The target is a tetratricopeptide repeat protein from Streptomyces.

Target sequence: MAWIASERGDHYRLTGRHEEASAALRDCLSREPEDANSWAILGELHRLRGEYEEALRHLDHALSPSPDYGYAYAERARVYVALGRTEEARADLERSPTRDGS

Starting minibinder sequence: MTELEKFIENAKKTLAELQKLGKKDLSAEEIDKIIEKAEELAKAVDKAYSETGGTNPKLADLANNALFIVVDMKRKRKAL

Predicted structure:
């Protein structure tokens, strides 16, 4: 089941098991290629490895079907900060609601 | 007070201090130091956020606010 593989991938990410996380998330995406959560988590893993262009591609895939996905905006902002693209980073931070608007 | 609660309290104090410092008329060196500290804070808060389940809204807000400081200070630094 694709959502099970995505949930396992997120669990592996949160416990520092990044290669196992990547494998589970790619398994999810092989069956559910528009799963925004799996794309966003893979983007985070690429960011943590310093693979910023790959991170952007994955985060863009997460945001295409889910344009209100604050987690993905927050991760993309971090990639833009690392690349020195501060205007893009700021725009994504403003679109990164960690809480329902207040 | 739990270890996480202590971390959050200390991070809030650091964030508030950096926000206050960022409002002053700053030299290039002072701006660079604020950027360094804000980046360190964001990284530490992100690590705690990931380690505690990736759902704590206080940690998410702290990390984002630290990154706002980084971005704003970099813009200010460039204007010098």
């Amino acid at each position: 089941m694709a959502w099970i593989a995505s949930e396992r991938g997120d669990h592996y990410r949160l416990t520092g098991r990044h290669e196992e996380a990547s494998a589970a998330l790619r398994d999810c995406l092989s069956r559910e290629p528009e799963d925004a959560n799996s794309w966003a988590i893979l983007g985070e893993l690429h960011r943590l490895r310093g693979e910023y262009e790959e991170a952007l591609r994955h985060l863009d895939h997460a945001l295409s079907p889910s344009p209100d996905y604050g987690y993905a905006y927050a991760e993309r902002a971090r990639v833009y900060v690392a690349l020195g693209r501060t205007e893009e980073a700021r725009a994504d931070l403003e679109r990164s609601p960690t809480r329902d608007g207040s | 007070m739990t270890e996480l609660e202590k971390f959050i309290e200390n991070a809030k104090k650091t964030l508030a201090e950096l926000q206050k410092l960022g409002k002053k008329d700053l030299s290039a060196e002072e701006i660079d130091k604020i950027i360094e500290k804000a980046e360190e804070l964001a990284k530490a808060v992100d690590k705690a956020y990931s380690e505690t389940g990736g759902t704590n809204p206080k940690l998410a807000d702290l990390a984002n606010n630290a990154l706002f400081i980084v971005v704003d200070m970099k813009r200010k630094r460039k204007a010098l």

Every structure and binding outcome described here came from computational prediction, and none was measured.

## Design 1: positions 46 and 50

The binder's second helix received two swaps, D to R at position 46 and S to V at position 50. D46 had formed a salt bridge with target R78, while S50 only grazed target R13 and L14.

The design scored far below the starting binder, which remained the running best. No reliable bound arrangement emerged. Reversing the charge beside R78 probably turned attraction into repulsion, though the valine may also have contributed.

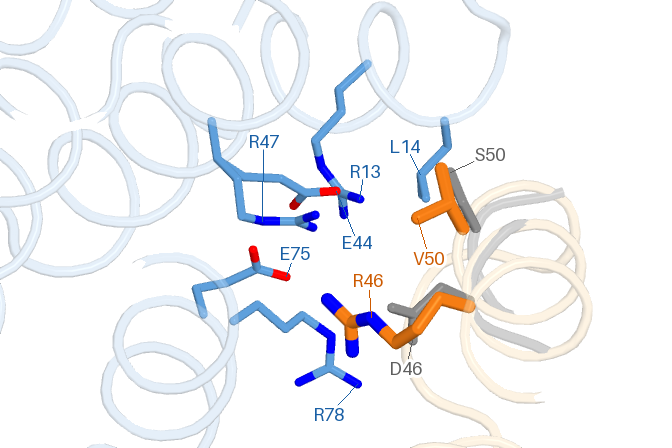
D to R at position 46 and S to V at position 50, laid onto the earlier pose near target R13, L14 and R78, with old side chains gray, new ones orange and target residues blue. The close-ups each come from a single predicted structure, whose polar contacts are dashed; the text goes by what most predictions agree on, which may be fewer bonds.

## Design 2: positions 68 and 74

On the third helix, the swaps were F to Y at position 68 and K to Q at position 74. F68 had rested against target R90, L93 and E94, and K74 against target T86.

Together they were predicted to be strongly deleterious, leaving the binder's placement uncertain. Tyrosine adds a hydroxyl that is costly to bury without a hydrogen-bond partner, which may explain the loss, although the glutamine could not be cleared.

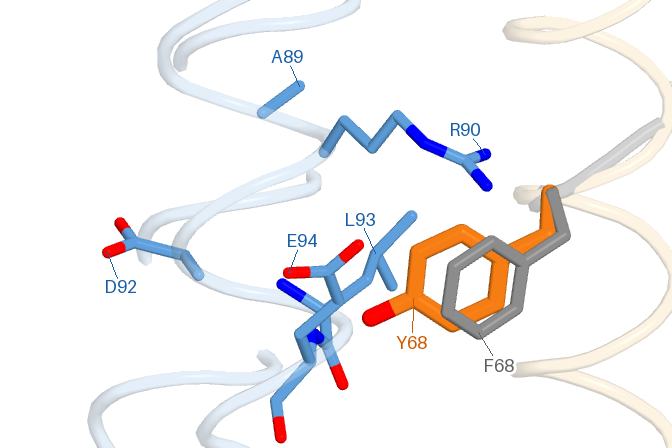
F to Y at position 68, laid onto the earlier pose beside target R90, L93 and E94.

## Design 3: positions 67 and 68

This design combined L to P at position 67 with F to N at position 68. L67 had packed against target R78 and L93, next to F68 on target R90, L93 and E94.

It fell far below the running best, with no dependable model of the complex. Proline breaks a helix's backbone hydrogen bonding, and asparagine offers little nonpolar surface, so either could have undone the packing around L93.

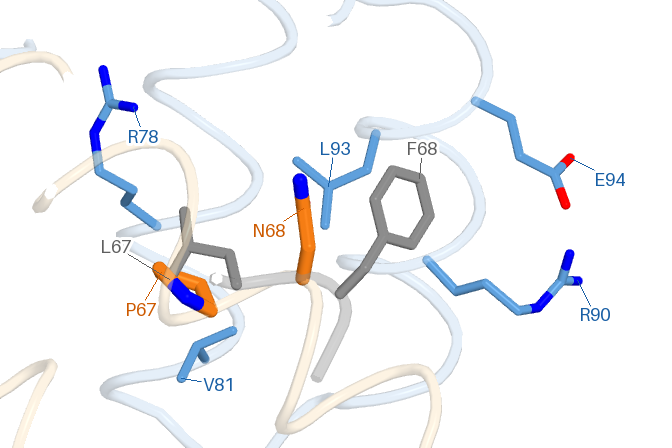
L to P at position 67 and F to N at position 68, with target R78, R90 and L93.

## Design 4: positions 63 and 68

A to D at position 63 accompanied F to Y at position 68. A63 had just brushed target R78, while F68 lay across target R90, L93 and E94.

The pair was predicted to be severely deleterious, and the binder found no clear position. Aspartate might seem a good partner for R78, but a charge needs room and suitable geometry. Any effect it had was inseparable from the tyrosine's.

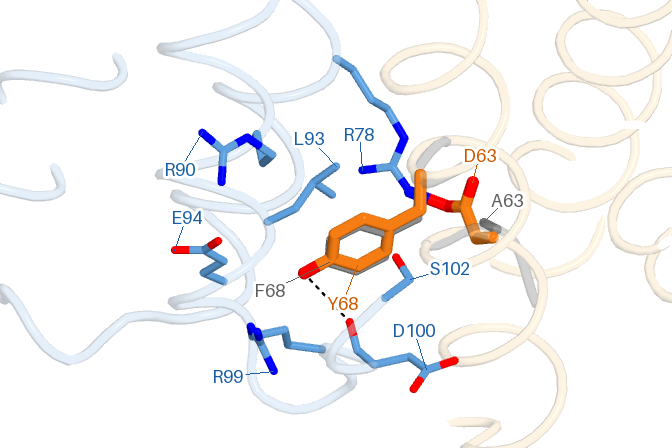
A to D at position 63 and F to Y at position 68, near target R78, R90 and L93.

## Design 5: positions 60 and 61

Next came A to V at position 60 and D to K at position 61, both facing the target's C-terminal loop. A60 had packed on target T98, and D61 had lightly touched target T98 and R99.

The design scored above the starting binder and became the running best, carrying both swaps forward. V60 packed on target P97, while K61 lay along target P97 through D100 and hydrogen-bonded to the backbone of R99. Binder N64 and N65 gained hydrogen bonds to the loop's backbone, and F68 reached target T98. N64 gave up target L93 and S96, and K74 lost target T86.

A closer grip on the loop probably outweighed those losses. Lysine should also suit target D100 better than aspartate does, though neither swap was tested alone.

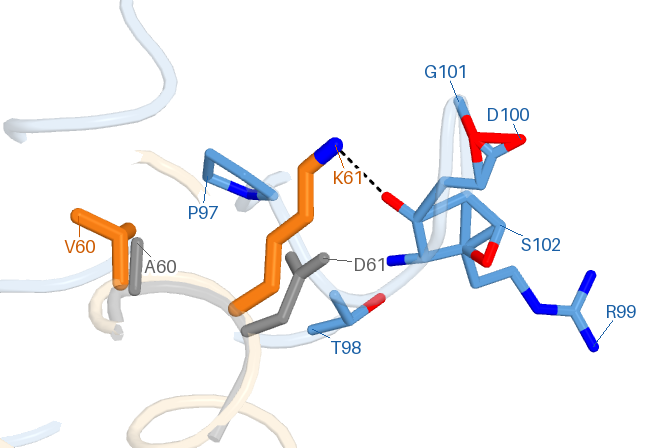
A to V at position 60 and D to K at position 61, beside target P97, T98, R99 and D100.

## Design 6: positions 63 and 68

A to V at position 63 was paired with F to Y at position 68. A63 still sat at the edge of target R78, and F68 now covered target R90, L93, E94 and T98.

This combination scored far below the running best and gave no trustworthy complex. Tyrosine at 68 had now fared badly with three different companion swaps, making it the common suspect, although valine could also have crowded position 63.

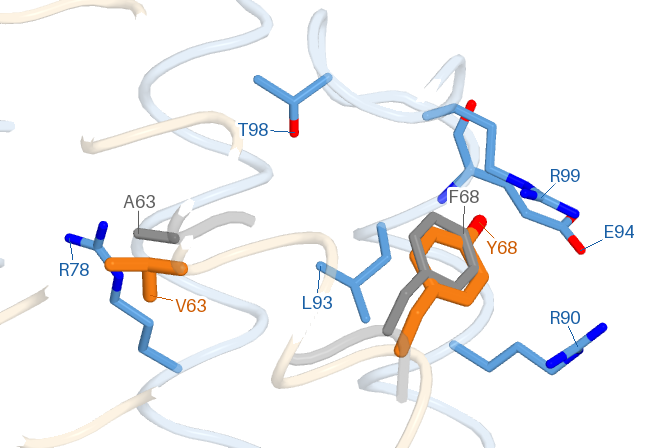
A to V at position 63 and F to Y at position 68, among target R78, R90, L93 and T98.

## Design 7: position 75

The only swap was R to N at position 75. Binder R75 had packed on target T86, E87 and R90, forming a salt bridge with E87 while sitting close to the like charge of R90.

The change was predicted to be neutral and was not kept. N75 hydrogen-bonded to target T86, which binder K74 also touched again. The salt bridge seemed dispensable, perhaps because repulsion from R90 had offset it.

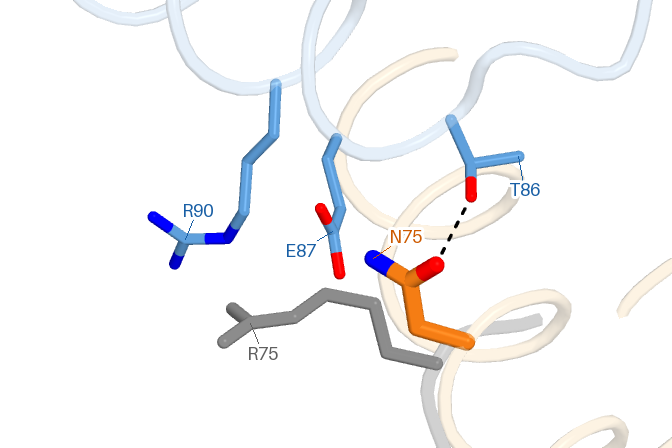
R to N at position 75, with target T86, E87 and R90.

## Design 8: positions 49 and 50

The second helix took Y to R at position 49 and S to I at position 50. Y49 had made no consistent contact with the target, and S50 had only skimmed target L14.

The pair was predicted to be beneficial, and this design became the running best. R49 formed salt bridges with target E44 and E75, despite lying near target R47 and R78. I50 packed on target E44 and L48. Binder D46 added a salt bridge to target R47 and packed on R78, though it also came near target E75.

Two underused positions had acquired partners. Side by side, binder D46 and R49 probably complemented this patch of mixed charges, while isoleucine supplied nonpolar contact. Their separate shares of the gain remained unknown.

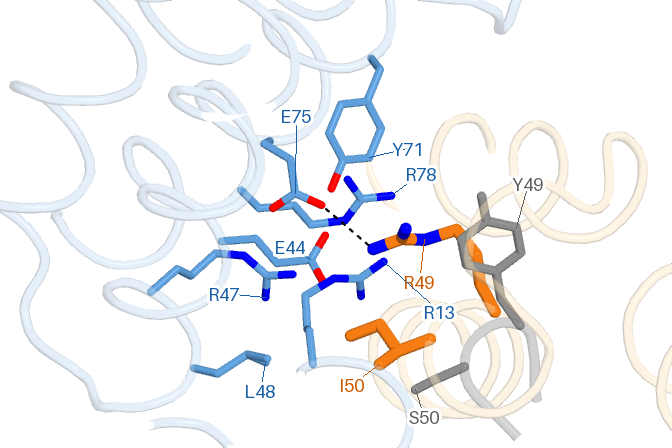
Y to R at position 49 and S to I at position 50, facing target E44, R47, L48 and E75.

## Design 9: position 64

Here the swap was N to F at position 64. N64 had hydrogen-bonded to target R78 and the backbone of P97, and had packed on T98.

It scored below the running best. F64 packed on target A77, R78, V81 and L93, and the binder sat differently on the target. The added nonpolar contact apparently did not repay the loss of a polar link between the target's helix and loop.

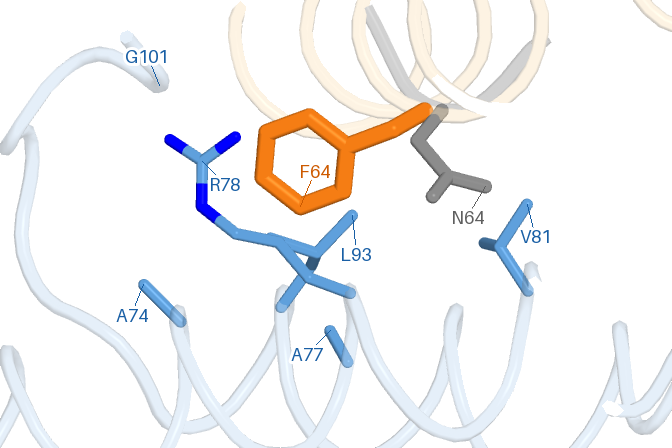
N to F at position 64, with the old binder laid onto the new pose near target A77, R78, V81 and L93.

## Design 10: positions 49 and 64

This design joined R to Y at position 49 with N to G at position 64. R49 had paired with target E44 and E75, while N64 had hydrogen-bonded to target R78 and the P97 backbone.

The predicted effect was strongly deleterious, with no convincing bound structure. Neither replacement could reproduce those interactions, and glycine also tends to loosen helices. Earlier binders had docked with Y49, so the glycine or the combination was the likelier cause.

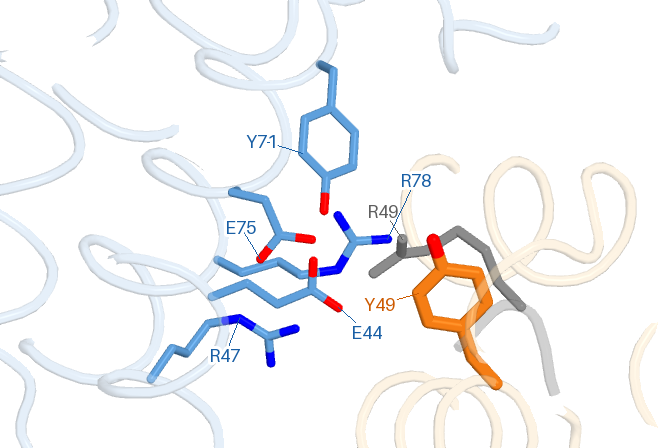
R to Y at position 49, near target E44 and E75.

## Design 11: positions 46 and 49

The swaps were D to Q at position 46 and R to F at position 49. D46 had made salt bridges with target R47 and R78, and R49 with target E44 and E75.

The result scored far below the running best, and its binding mode was unresolved. Removing both charges probably left this highly charged patch without suitable partners.

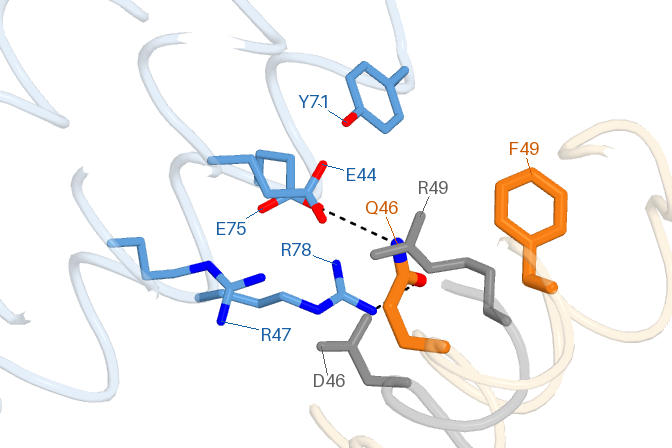
D to Q at position 46 and R to F at position 49, with target E44, R47, E75 and R78.

## Design 12: positions 67 and 75

L to A at position 67 came with R to K at position 75. L67 had packed on target A77, R78, V81 and L93. Binder R75 had touched target R90 and formed a salt bridge with E87.

The design scored about level with the running best and was set aside. A67 retained only target L93, and K75 scarcely reached E87. Binder N64 regained target L93 and S96, and K74 regained T86, while D46, N65 and V71 each lost some packing. That redistribution may have compensated for the smaller side chain at 67.

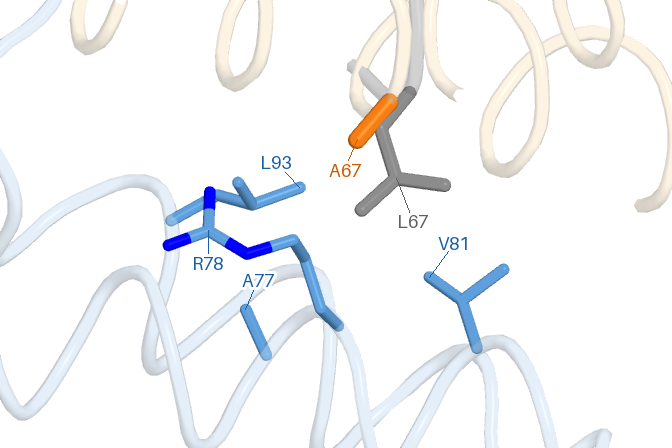
L to A at position 67, beside target A77, R78, V81 and L93.

## Design 13: positions 60 and 74

Two leucines were introduced, by V to L at position 60 and K to L at position 74. V60 had packed on target P97, and K74 had made only glancing contact with target V81 and T86.

These swaps were predicted to be heavily deleterious. L60 still met P97, and L74 packed on T86. On the second helix, I50 moved from target L48 to L14, D46 lost its packing on target R78, and R49 shifted from near R78 toward target R13. Such modest changes did not explain so large a drop.

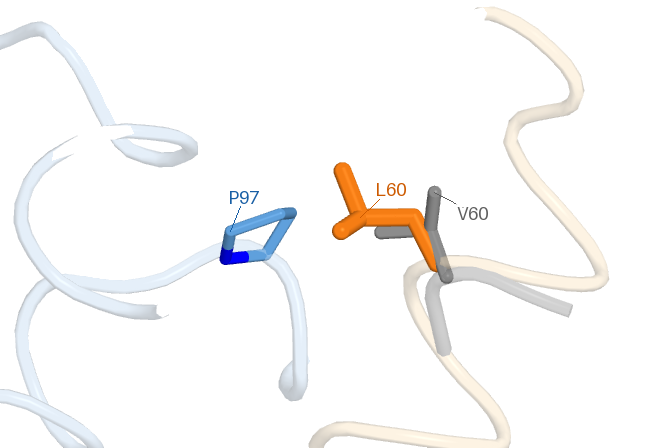
V to L at position 60, against target P97.

## Design 14: positions 61 and 71

This design carried K to F at position 61 and V to W at position 71. In the running best, K61 formed a salt bridge with target D100, and V71 nestled against target T86, R90 and L93.

It scored far below that binder, and no placement could be trusted. Tryptophan may have been too bulky for the valine's space, while phenylalanine could not pair with D100's charge.

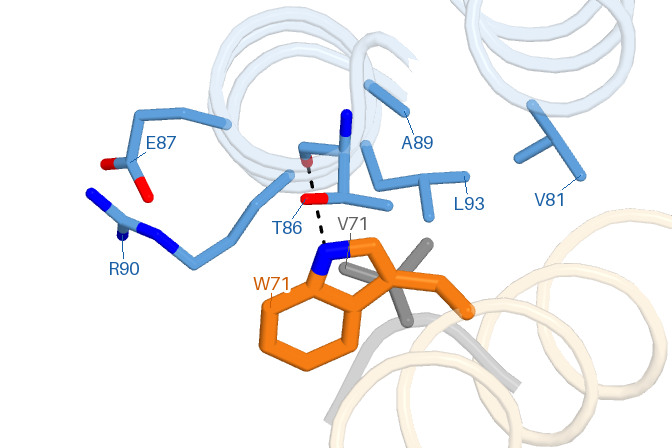
V to W at position 71, among target T86, R90 and L93.

## Design 15: positions 67 and 75

L to I at position 67 was combined with R to M at position 75. L67 had contacted target A77, R78, V81 and L93, and binder R75 had contacted target E87 and R90.

The pair was predicted to be deleterious. I67 kept R78 and L93 but missed A77 and V81, M75 packed only on R90, and binder K74 picked up target T86. Since alanine at 67 had been tolerated in design 12, lost packing alone was an unlikely explanation. Isoleucine's branching near the backbone, or the methionine, may have fitted poorly.

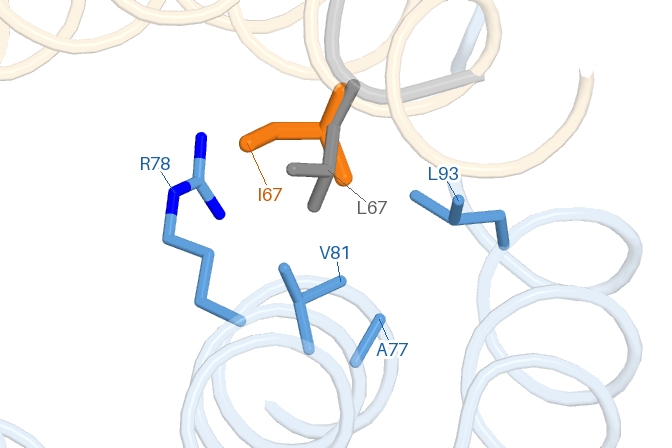
L to I at position 67, with target A77, R78, V81 and L93.

## Design 16: positions 46 and 75

The swaps were D to Q at position 46 and R to K at position 75. D46 had formed salt bridges with target R47 and R78, and binder R75 with target E87.

This design scored below the running best. Q46 offered only a hydrogen bond to R78, whereas K75 preserved the bridge to E87. Binder I50 lost target L48, and R49 drew away from target R47 and R78. With lysine at 75 tolerated in design 12, the missing negative charge at 46 was the likelier cause.

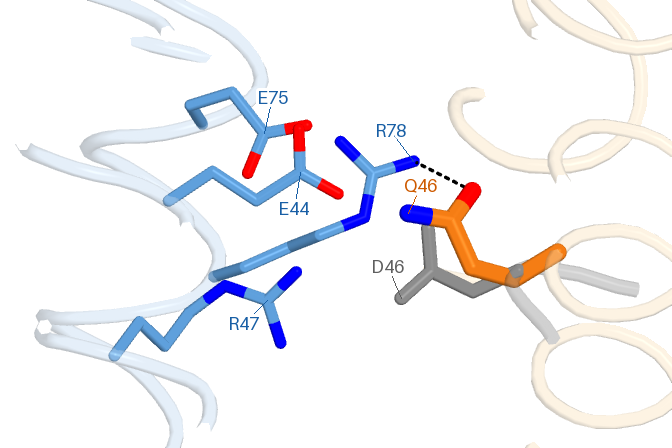
D to Q at position 46, near target R47 and R78.

## Design 17: position 75

A single swap was made, R to L at position 75. The arginine had packed on target E87 and R90, attracted by the first and repelled by the second.

Leucine was predicted to be beneficial, and the design became the running best. L75 packed on target T86, E87 and R90, although binder K61 lost its salt bridge with target D100. Leucine probably covered the nonpolar parts of those side chains without bringing a positive charge near R90. Neutrality alone seemed insufficient, since asparagine had brought no gain and methionine had reached only R90.

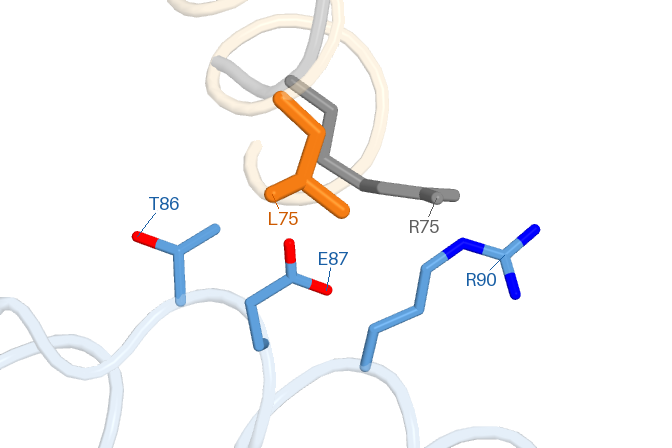
R to L at position 75, beside target T86, E87 and R90.

## What the target wants

Design 17 was the best overall and scored far above the starting binder, having accumulated R49, I50, V60, K61 and L75.

Final binder sequence: MTELEKFIENAKKTLAELQKLGKKDLSAEEIDKIIEKAEELAKAVDKARIETGGTNPKLVKLANNALFIVVDMKLKRKAL

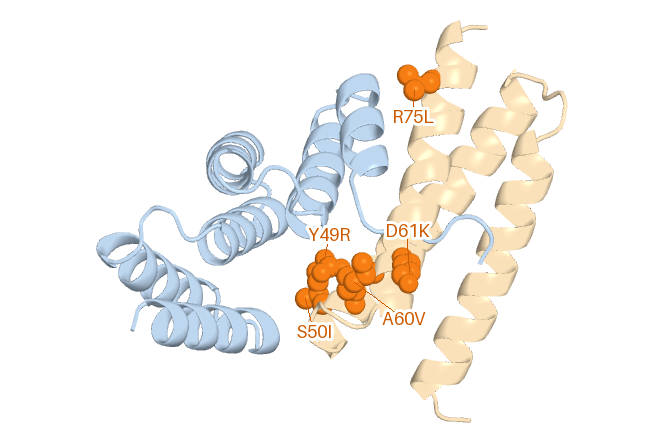
The whole final complex, with the target pale blue, the binder pale orange and side chains that differ from the start as orange spheres.

On the binder's second helix, the predictions favored complementary charges: aspartate at 46 for target R47 and R78, and arginine at 49 for target E44 and E75, with nonpolar I50 against target L48. Along the target's loop, they favored compact V60 on P97, long, positive K61 beside T98 and R99, and polar N64 linking R78 to the P97 backbone.

Farther along the third helix, the preferred binder placed nonpolar L67, F68 and V71 around target L93, with leucine at 75 against target T86, E87 and R90. Position 67 had some tolerance for a smaller residue. Binder D72 retained a salt bridge with target R90 but was never varied.

The predictions argued against phenylalanine at 64 and, less directly because the swaps came in pairs, against removing the charges at 46 and 49, tyrosine at 68, tryptophan at 71, leucines at 60 and 74 together, and proline or glycine within the third helix.